Researcher: The site on this Clostridium spore coat protein is mostly helical, with leucines set among histidines, glutamates and small polar residues. How does an antibody Fv cover the greasy parts while satisfying the polar ones?

Target: MENNPKLAPHETLELHELLSTSILGVKKATATLNMVNDQELKNFLTSSLDGKKTKLQELQTFAKENLQY

Starting design: VH: QVQLQQSGAELVRPGTSVKMSCKAAGYNSNGYLIGWIKQRPGHGLEWIGDIGFIVGIVNYNEKFKVKATLTADTSSVTAYMQLSSLTSEDSAIYYCTRFTKKGLDYWGQGTLVTVSA VL: DIVMTQSPSSLAMSVGQKVTLSCKSSQSLFDSSTQKNYLAWYQQKPGQSPKMLVYFGSNRYSGVPDRFIGSGSGTDFTLTISSVQAEDLADYFCQQSYEYPLTFGAGTKLELK

A model of the two together, with the target as the first chain:
Amino acid sequence: MENNPKLAPHETLELHELLSTSILGVKKATATLNMVNDQELKNFLTSSLDGKKTKLQELQTFAKENLQY
Amino acid sequence: QVQLQQSGAELVRPGTSVKMSCKAAGYNSNGYLIGWIKQRPGHGLEWIGDIGFIVGIVNYNEKFKVKATLTADTSSVTAYMQLSSLTSEDSAIYYCTRFTKKGLDYWGQGTLVTVSA
Amino acid sequence: DIVMTQSPSSLAMSVGQKVTLSCKSSQSLFDSSTQKNYLAWYQQKPGQSPKMLVYFGSNRYSGVPDRFIGSGSGTDFTLTISSVQAEDLADYFCQQSYEYPLTFGAGTKLELK
């Protein structure tokens, strides 16, 4: 048994979908932020985007540790 | 809805490399990977590996991990497989497939590779 | 690796006959968390790419005629063609996606008498 367990095929597909959705979410939020001039809305969107990036990094770390990469 | 268009047949010499492509027309889902299958008479169907377009997730059959390299270009929605150090054992039809939770539910037309001295 | 064993290796049939193809796996393909058997059946006609007939052991894929019936669970699976037609001349493969590496049976060649 390897010390780094591999996911089942269906789990790999679910993780791929989750990662793909998260990456696209960051891209969409970035594009939206670049189109906003209102400072209060811009501040809220910046905070939201930072949160999305952090969660994406955590998910990417999980993927690196648990999948062939 | 999804069409997988593979690159044309290859006639190549032993010891060289070949890179084939698989273009996914109508890409609109995060729910699948692109799988690669080898078919030879007498050896059946063999799964080589799979790869995702948006994320660099790749899974290899250990048997092919040195032989095959899978890559993908998200902008062109194209997956690639490179086979290295070709021998006559690599002469086969290579399919790309859509791998979903249901299985391999759509197949490209195949790329014939012939390795000839 | 999960070994997939198909029988018979070849079979000759007349149009209208019922055909039963067997696929056995070296371990169960049933996942209790998803409640699915990760077994698919494929048809490959001469000179063509395979196409999916059945997924999850018994679910007919879109566009597949009703005469193709998948059944079984765990380690024992069957593809039944209730009344064989001329266009059913092909190789038939089973394949598991329960665990990596994905593996196929050796196939059953269906020929017409």

Modeller: All structures and binding effects here are computed, not measured. Numbering is sequential along each chain, without an antibody scheme. Binder residues are marked heavy-chain or light-chain; the others are the target's.

Researcher: The first candidate has heavy-chain N30T in CDR-H1 and V58I in CDR-H2. Heavy-chain Asn30 meets His16, Glu17, Ser20 and Thr21, while heavy-chain Val58 bonds backbone to backbone with Gln68.

Modeller: It ranks better and becomes the working design. The threonine keeps a backbone hydrogen bond to His16 and stays against Ser20, and the isoleucine keeps the Gln68 bond. No new contact explains the gain, and neither mutation can take sole credit.

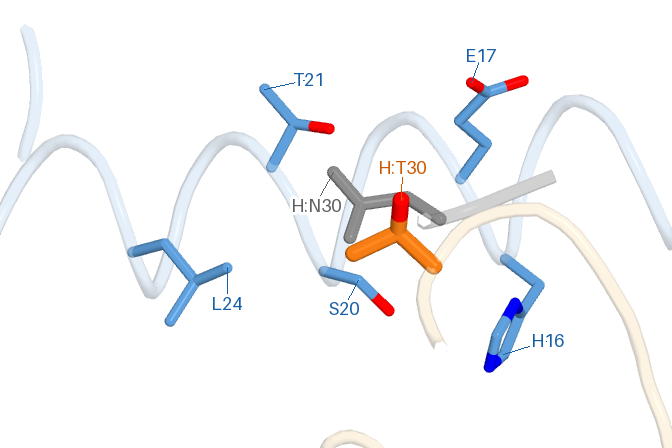
Heavy-chain N30T near His16, Glu17, Ser20 and Thr21, with the old side chain gray, the new one orange and target residues blue. Dashes in these pictures mark polar contacts in a single prediction; the text follows the consensus of the predictions, so the two can differ.

Researcher: What about heavy-chain S29I, where the serine only grazes His16?

Modeller: This is expected to enhance affinity and is carried forward. The isoleucine is just as peripheral, but heavy-chain Lys101 now reaches His10, so the effect may be indirect, through loop positioning.

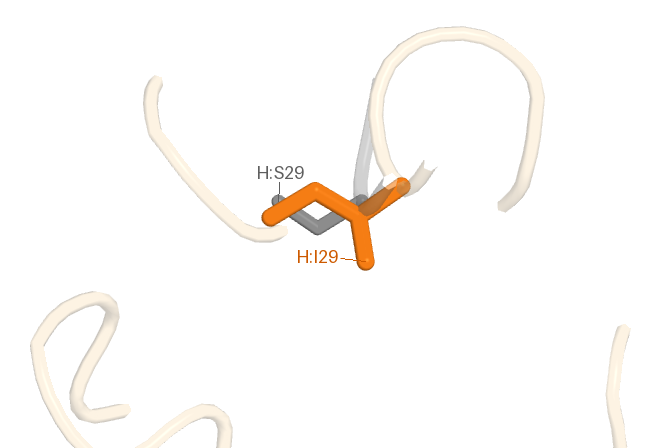
Heavy-chain S29I, with no target residue close enough to draw.

Researcher: Heavy-chain Leu33 rests on Leu13 and His16, and heavy-chain Gly56 skims Tyr69. How do L33H and G56Q fare?

Modeller: They are computed to be unfavorable. The histidine keeps the leucine's partners, but the glutamine finds none. Heavy-chain Phe53 loses its backbone bond to His16, and heavy-chain Ile54 leaves Ile23 and Leu24. Replacing a flexible glycine may distort CDR-H2.

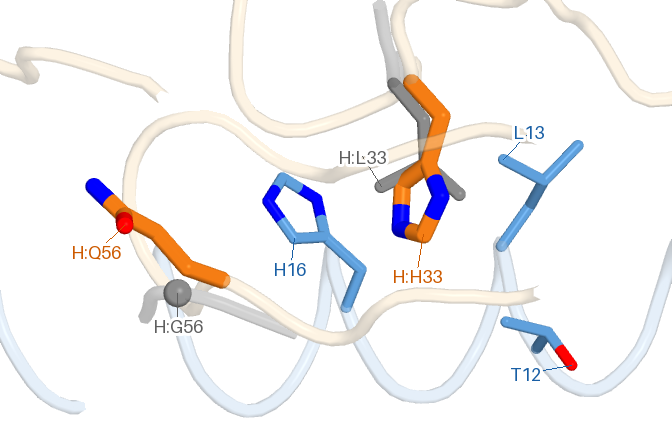
Heavy-chain L33H and G56Q, with Thr12, Leu13 and His16.

Researcher: Consider light-chain S33H in CDR-L1 and Y100R in CDR-L3. The serine has no lasting contact, and the tyrosine lies on Pro9.

Modeller: The ranking hardly moves, so the working design stays. The arginine covers Pro9 and hydrogen-bonds to Thr12, while the histidine remains unengaged. Light-chain Leu102 leaves Pro9, possibly cancelling any benefit.

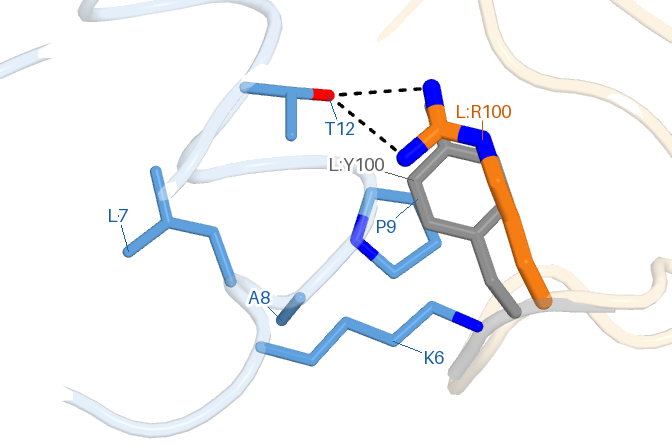
Light-chain Y100R near Ala8, Pro9 and Thr12.

Researcher: And heavy-chain V55M with light-chain E99V? The valine sits against His16, Leu19 and Ser20; the glutamate brushes Pro9.

Modeller: That pair is expected to reduce affinity. Methionine touches Leu19 and Ile23 but gives up His16 and Ser20, suggesting it is too long here. The new valine remains marginal. Hydrogen bonds from heavy-chain Phe53 to His16 and light-chain Asp31 to His10 also go.

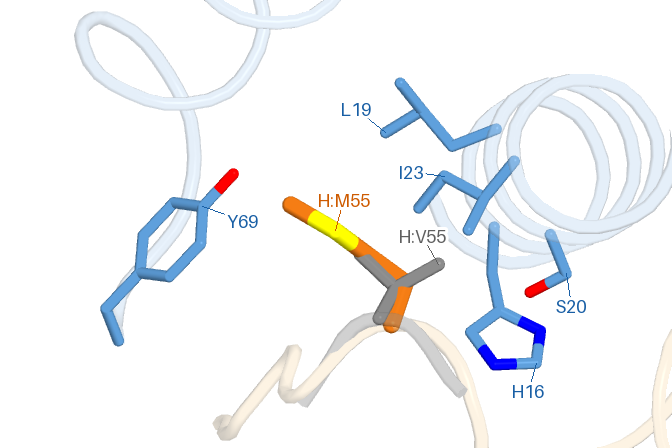
Heavy-chain V55M near His16, Leu19, Ser20 and Ile23.

Researcher: Take heavy-chain L33I with light-chain Y38N, replacing the leucine on Leu13 and His16 and a tyrosine on His10.

Modeller: This ranks far worse. The isoleucine misses Leu13, and the asparagine misses His10, though light-chain Thr34 moves in. Heavy-chain Thr30 and Phe53 lose their backbone bonds to His16. Branching near the backbone may make isoleucine a poor fit, but the tyrosine's loss could also matter.

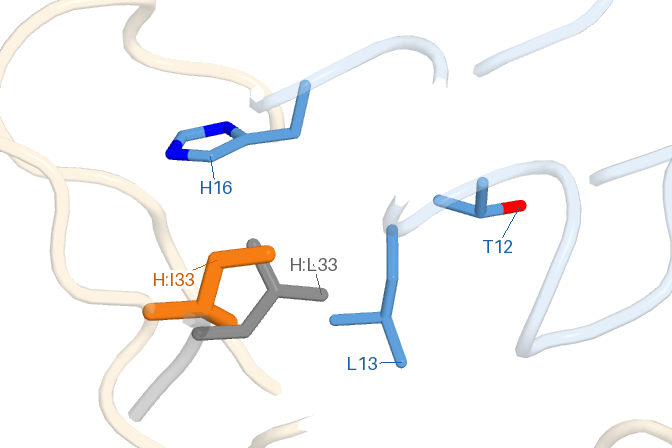
Heavy-chain L33I beside Thr12, Leu13 and His16.

Researcher: What of heavy-chain F53S and I57H? The phenylalanine's backbone bonds to His16, and the isoleucine contacts His16 and Leu67.

Modeller: The result is computed to be unfavorable. The new histidine adds Tyr69, but the serine barely reaches His16. Heavy-chain Tyr32 gains a backbone bond to His16 as heavy-chain Thr30 loses its own. Perhaps these hydrophobic side chains help hold the loops in place.

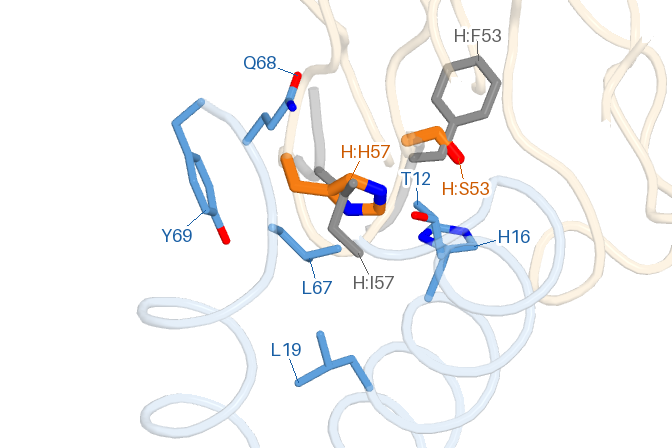
Heavy-chain I57H and F53S, with His16, Leu19, Leu67 and Tyr69.

Researcher: How about heavy-chain T30I and G56I? The threonine meets His16, Ser20 and Thr21; the glycine is the one skimming Tyr69.

Modeller: They rank worse. Heavy-chain Ile30 keeps the His16 bond and reaches Glu17, Ser20 and Leu24, while heavy-chain Ile56 has no stable partner. As with G56Q, heavy-chain Phe53 and Ile54 lose contacts, which casts suspicion on replacing the glycine.

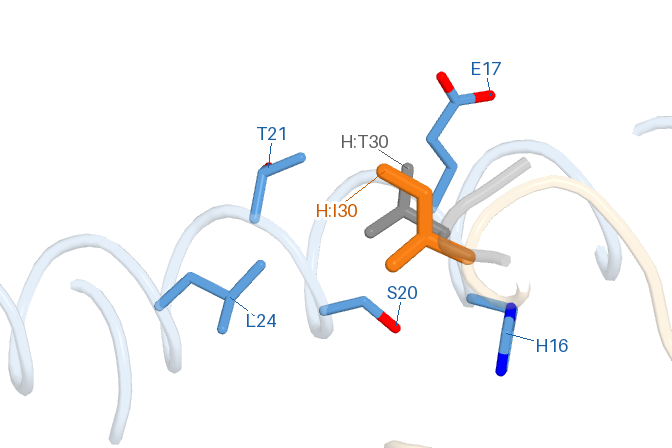
Heavy-chain T30I near His16, Glu17, Ser20 and Leu24.

Researcher: Heavy-chain Gly31 lightly touches Leu13 and Glu17. What does G31N do, paired with heavy-chain G56S near Tyr69?

Modeller: Predicted affinity falls. Neither side chain gains a firm contact, heavy-chain Val55 leaves Ser20, and the bond from heavy-chain Phe53 to His16 again disappears. Even serine may disturb position 56, though that change is never isolated.

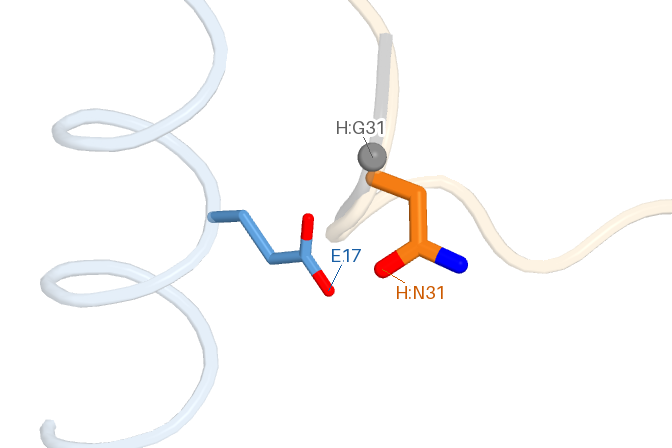
Heavy-chain G31N beside Glu17.

Researcher: Suppose heavy-chain L33T replaces the leucine on Leu13 and His16, and light-chain Y38R the tyrosine on His10.

Modeller: That ranks worse. Arginine retains His10, but threonine holds only Leu13, and heavy-chain Thr30 loses its His16 bond. Threonine is probably too short to span both of the leucine's partners.

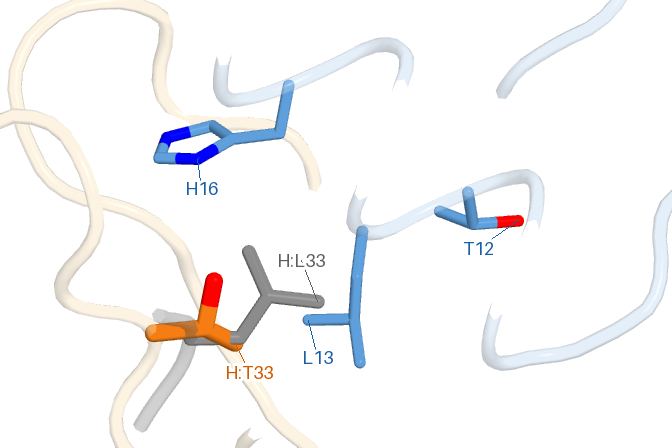
Heavy-chain L33T with Thr12, Leu13 and His16.

Researcher: What if heavy-chain L33I, at that same leucine, accompanies light-chain E99L at the fringe of Pro9?

Modeller: It is expected to reduce affinity sharply. The new leucine stays marginal. Isoleucine again misses Leu13, and the same backbone bonds to His16 vanish, though heavy-chain Lys101 gains a salt bridge to Glu17. Similar losses with different partner mutations implicate L33I.

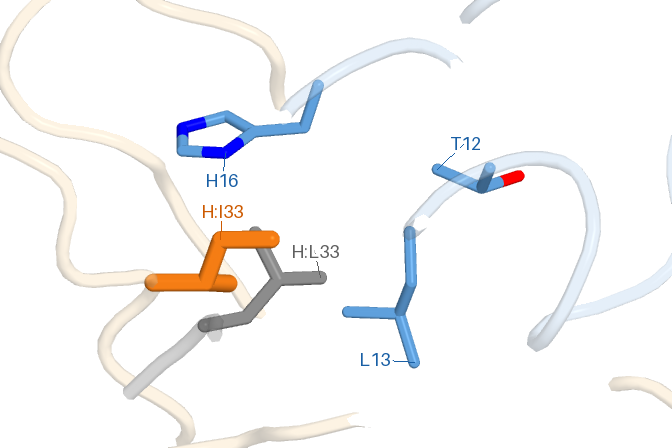
Heavy-chain L33I near Thr12, Leu13 and His16.

Researcher: And light-chain S33G with Y98F? The serine is unengaged, and the tyrosine brushes Ala8 and Pro9.

Modeller: The computed effect is neutral, and neither is kept. Both positions remain peripheral, which probably explains the tolerance, although light-chain Asp31 loses its bond to His10.

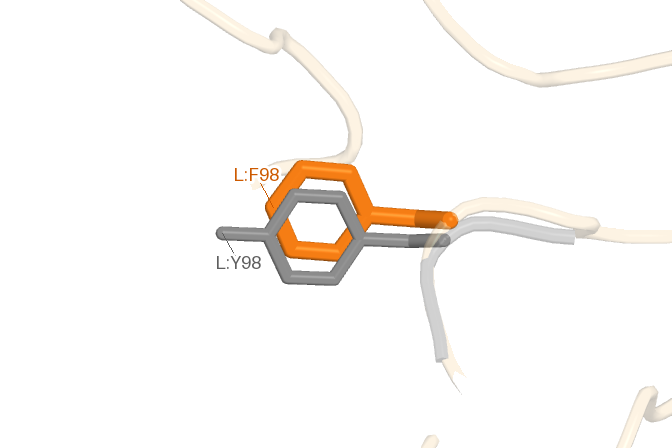
Light-chain Y98F, with no target residue near enough to show.

Researcher: Consider heavy-chain G31K and V55S, replacing the glycine near Leu13 and Glu17 and the valine against His16, Leu19 and Ser20.

Modeller: These are computed to be favorable, and both enter the working design. Lysine forms a salt bridge with Glu17, while serine hydrogen-bonds to His16 and still touches Leu19. The backbones of heavy-chain Ile29 and Tyr32 now bond to His16, as that of heavy-chain Phe53 lets go. Charge pairing and a compact polar group plausibly suit this face, but their contributions cannot be separated.

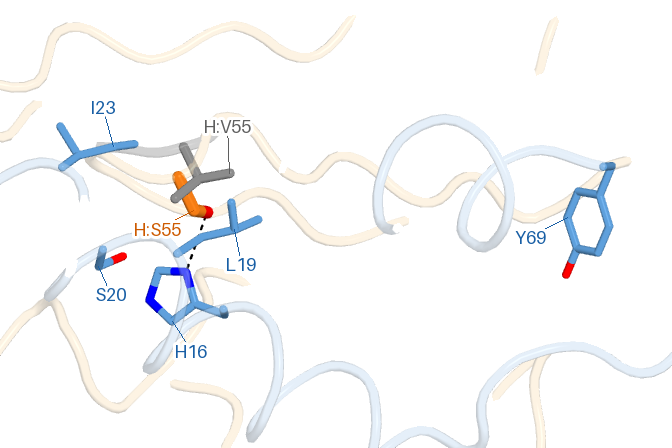
Heavy-chain V55S near His16, Leu19 and Ser20.

Researcher: What does light-chain Y100S do alone, removing the ring on Pro9?

Modeller: It ranks about the same and is not adopted. Serine only skims Lys6 and Pro9, while heavy-chain Lys101 regains contact with His10. With arginine also tolerated, the ring seems dispensable.

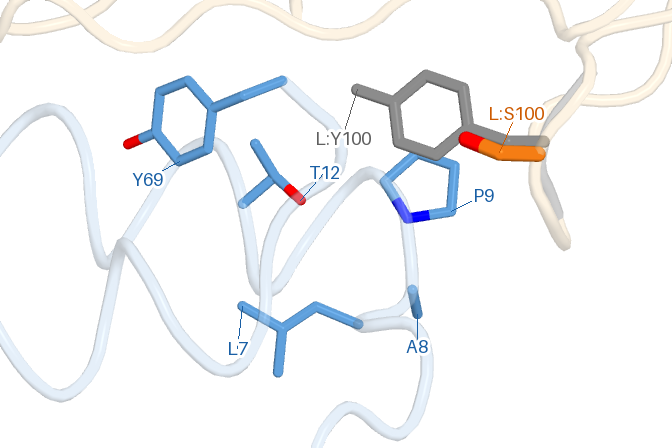
Light-chain Y100S near Ala8, Pro9 and Thr12.

Researcher: And heavy-chain Y32L with F53R? The tyrosine's backbone bonds to His16, and the phenylalanine now just grazes His16 and Ser20.

Modeller: They are computed to be strongly unfavorable. The leucine scarcely meets His16, and the arginine has no steady partner. Heavy-chain Ile29 and Thr30 lose their bonds to His16, though heavy-chain Lys31 gains one. One or both rings may support the loops' shape.

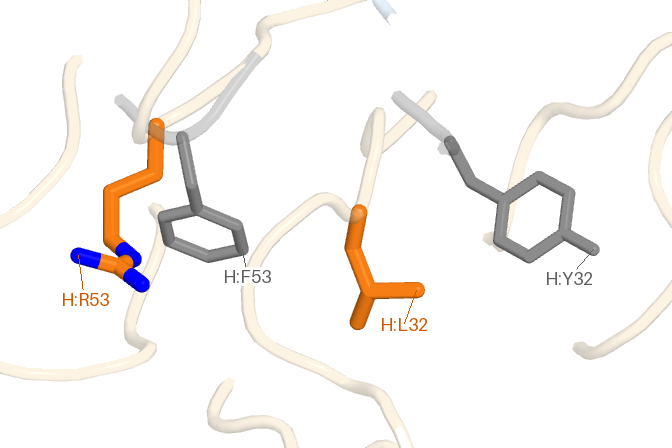
Heavy-chain Y32L and F53R, with the old binder laid onto the new pose and no target residue close enough to draw.

Researcher: Which design is best overall?

Modeller: The one with heavy-chain S29I, N30T, G31K, V55S and V58I. It ranks far better than the start, with moderate confidence in its predicted interface.

Final design: VH: QVQLQQSGAELVRPGTSVKMSCKAAGYNITKYLIGWIKQRPGHGLEWIGDIGFISGIINYNEKFKVKATLTADTSSVTAYMQLSSLTSEDSAIYYCTRFTKKGLDYWGQGTLVTVSA VL: DIVMTQSPSSLAMSVGQKVTLSCKSSQSLFDSSTQKNYLAWYQQKPGQSPKMLVYFGSNRYSGVPDRFIGSGSGTDFTLTISSVQAEDLADYFCQQSYEYPLTFGAGTKLELK

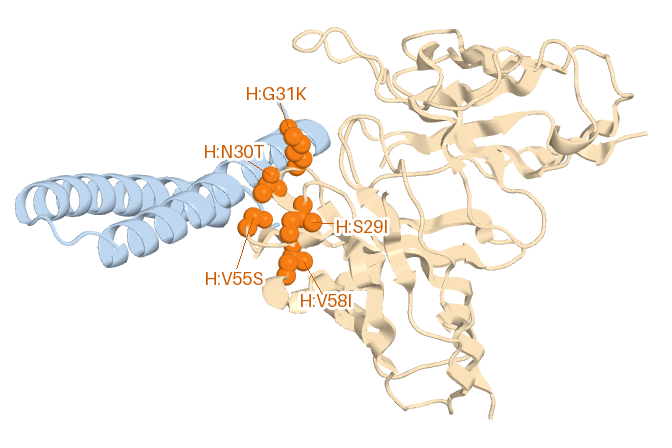
The whole final complex, with the target pale blue, the binder pale orange and side chains that differ from the start as orange spheres.

Researcher: So what does this target want?

Modeller: The predictions favor surrounding His16 with hydrogen bonds from the CDR-H1 backbone and a small polar side chain at heavy-chain 55. They favor leucine at heavy-chain 33, spanning Leu13 and His16, and lysines at heavy-chain 31 and 101, opposite Glu17 and Glu14. Hydrophobic heavy-chain Ile54, Ile57 and Phe99 cover Ile23 and Leu24, Leu19 and Leu67, and Pro9 and Leu13, respectively. Light-chain Asp31 and Tyr38 meet His10, while light-chain 33, 98 and 100 appear tolerant.

Though the evidence comes from paired mutations, the predictions argue against isoleucine, threonine or histidine at heavy-chain 33, methionine at heavy-chain 55, and replacing heavy-chain Gly56, Tyr32 or Phe53.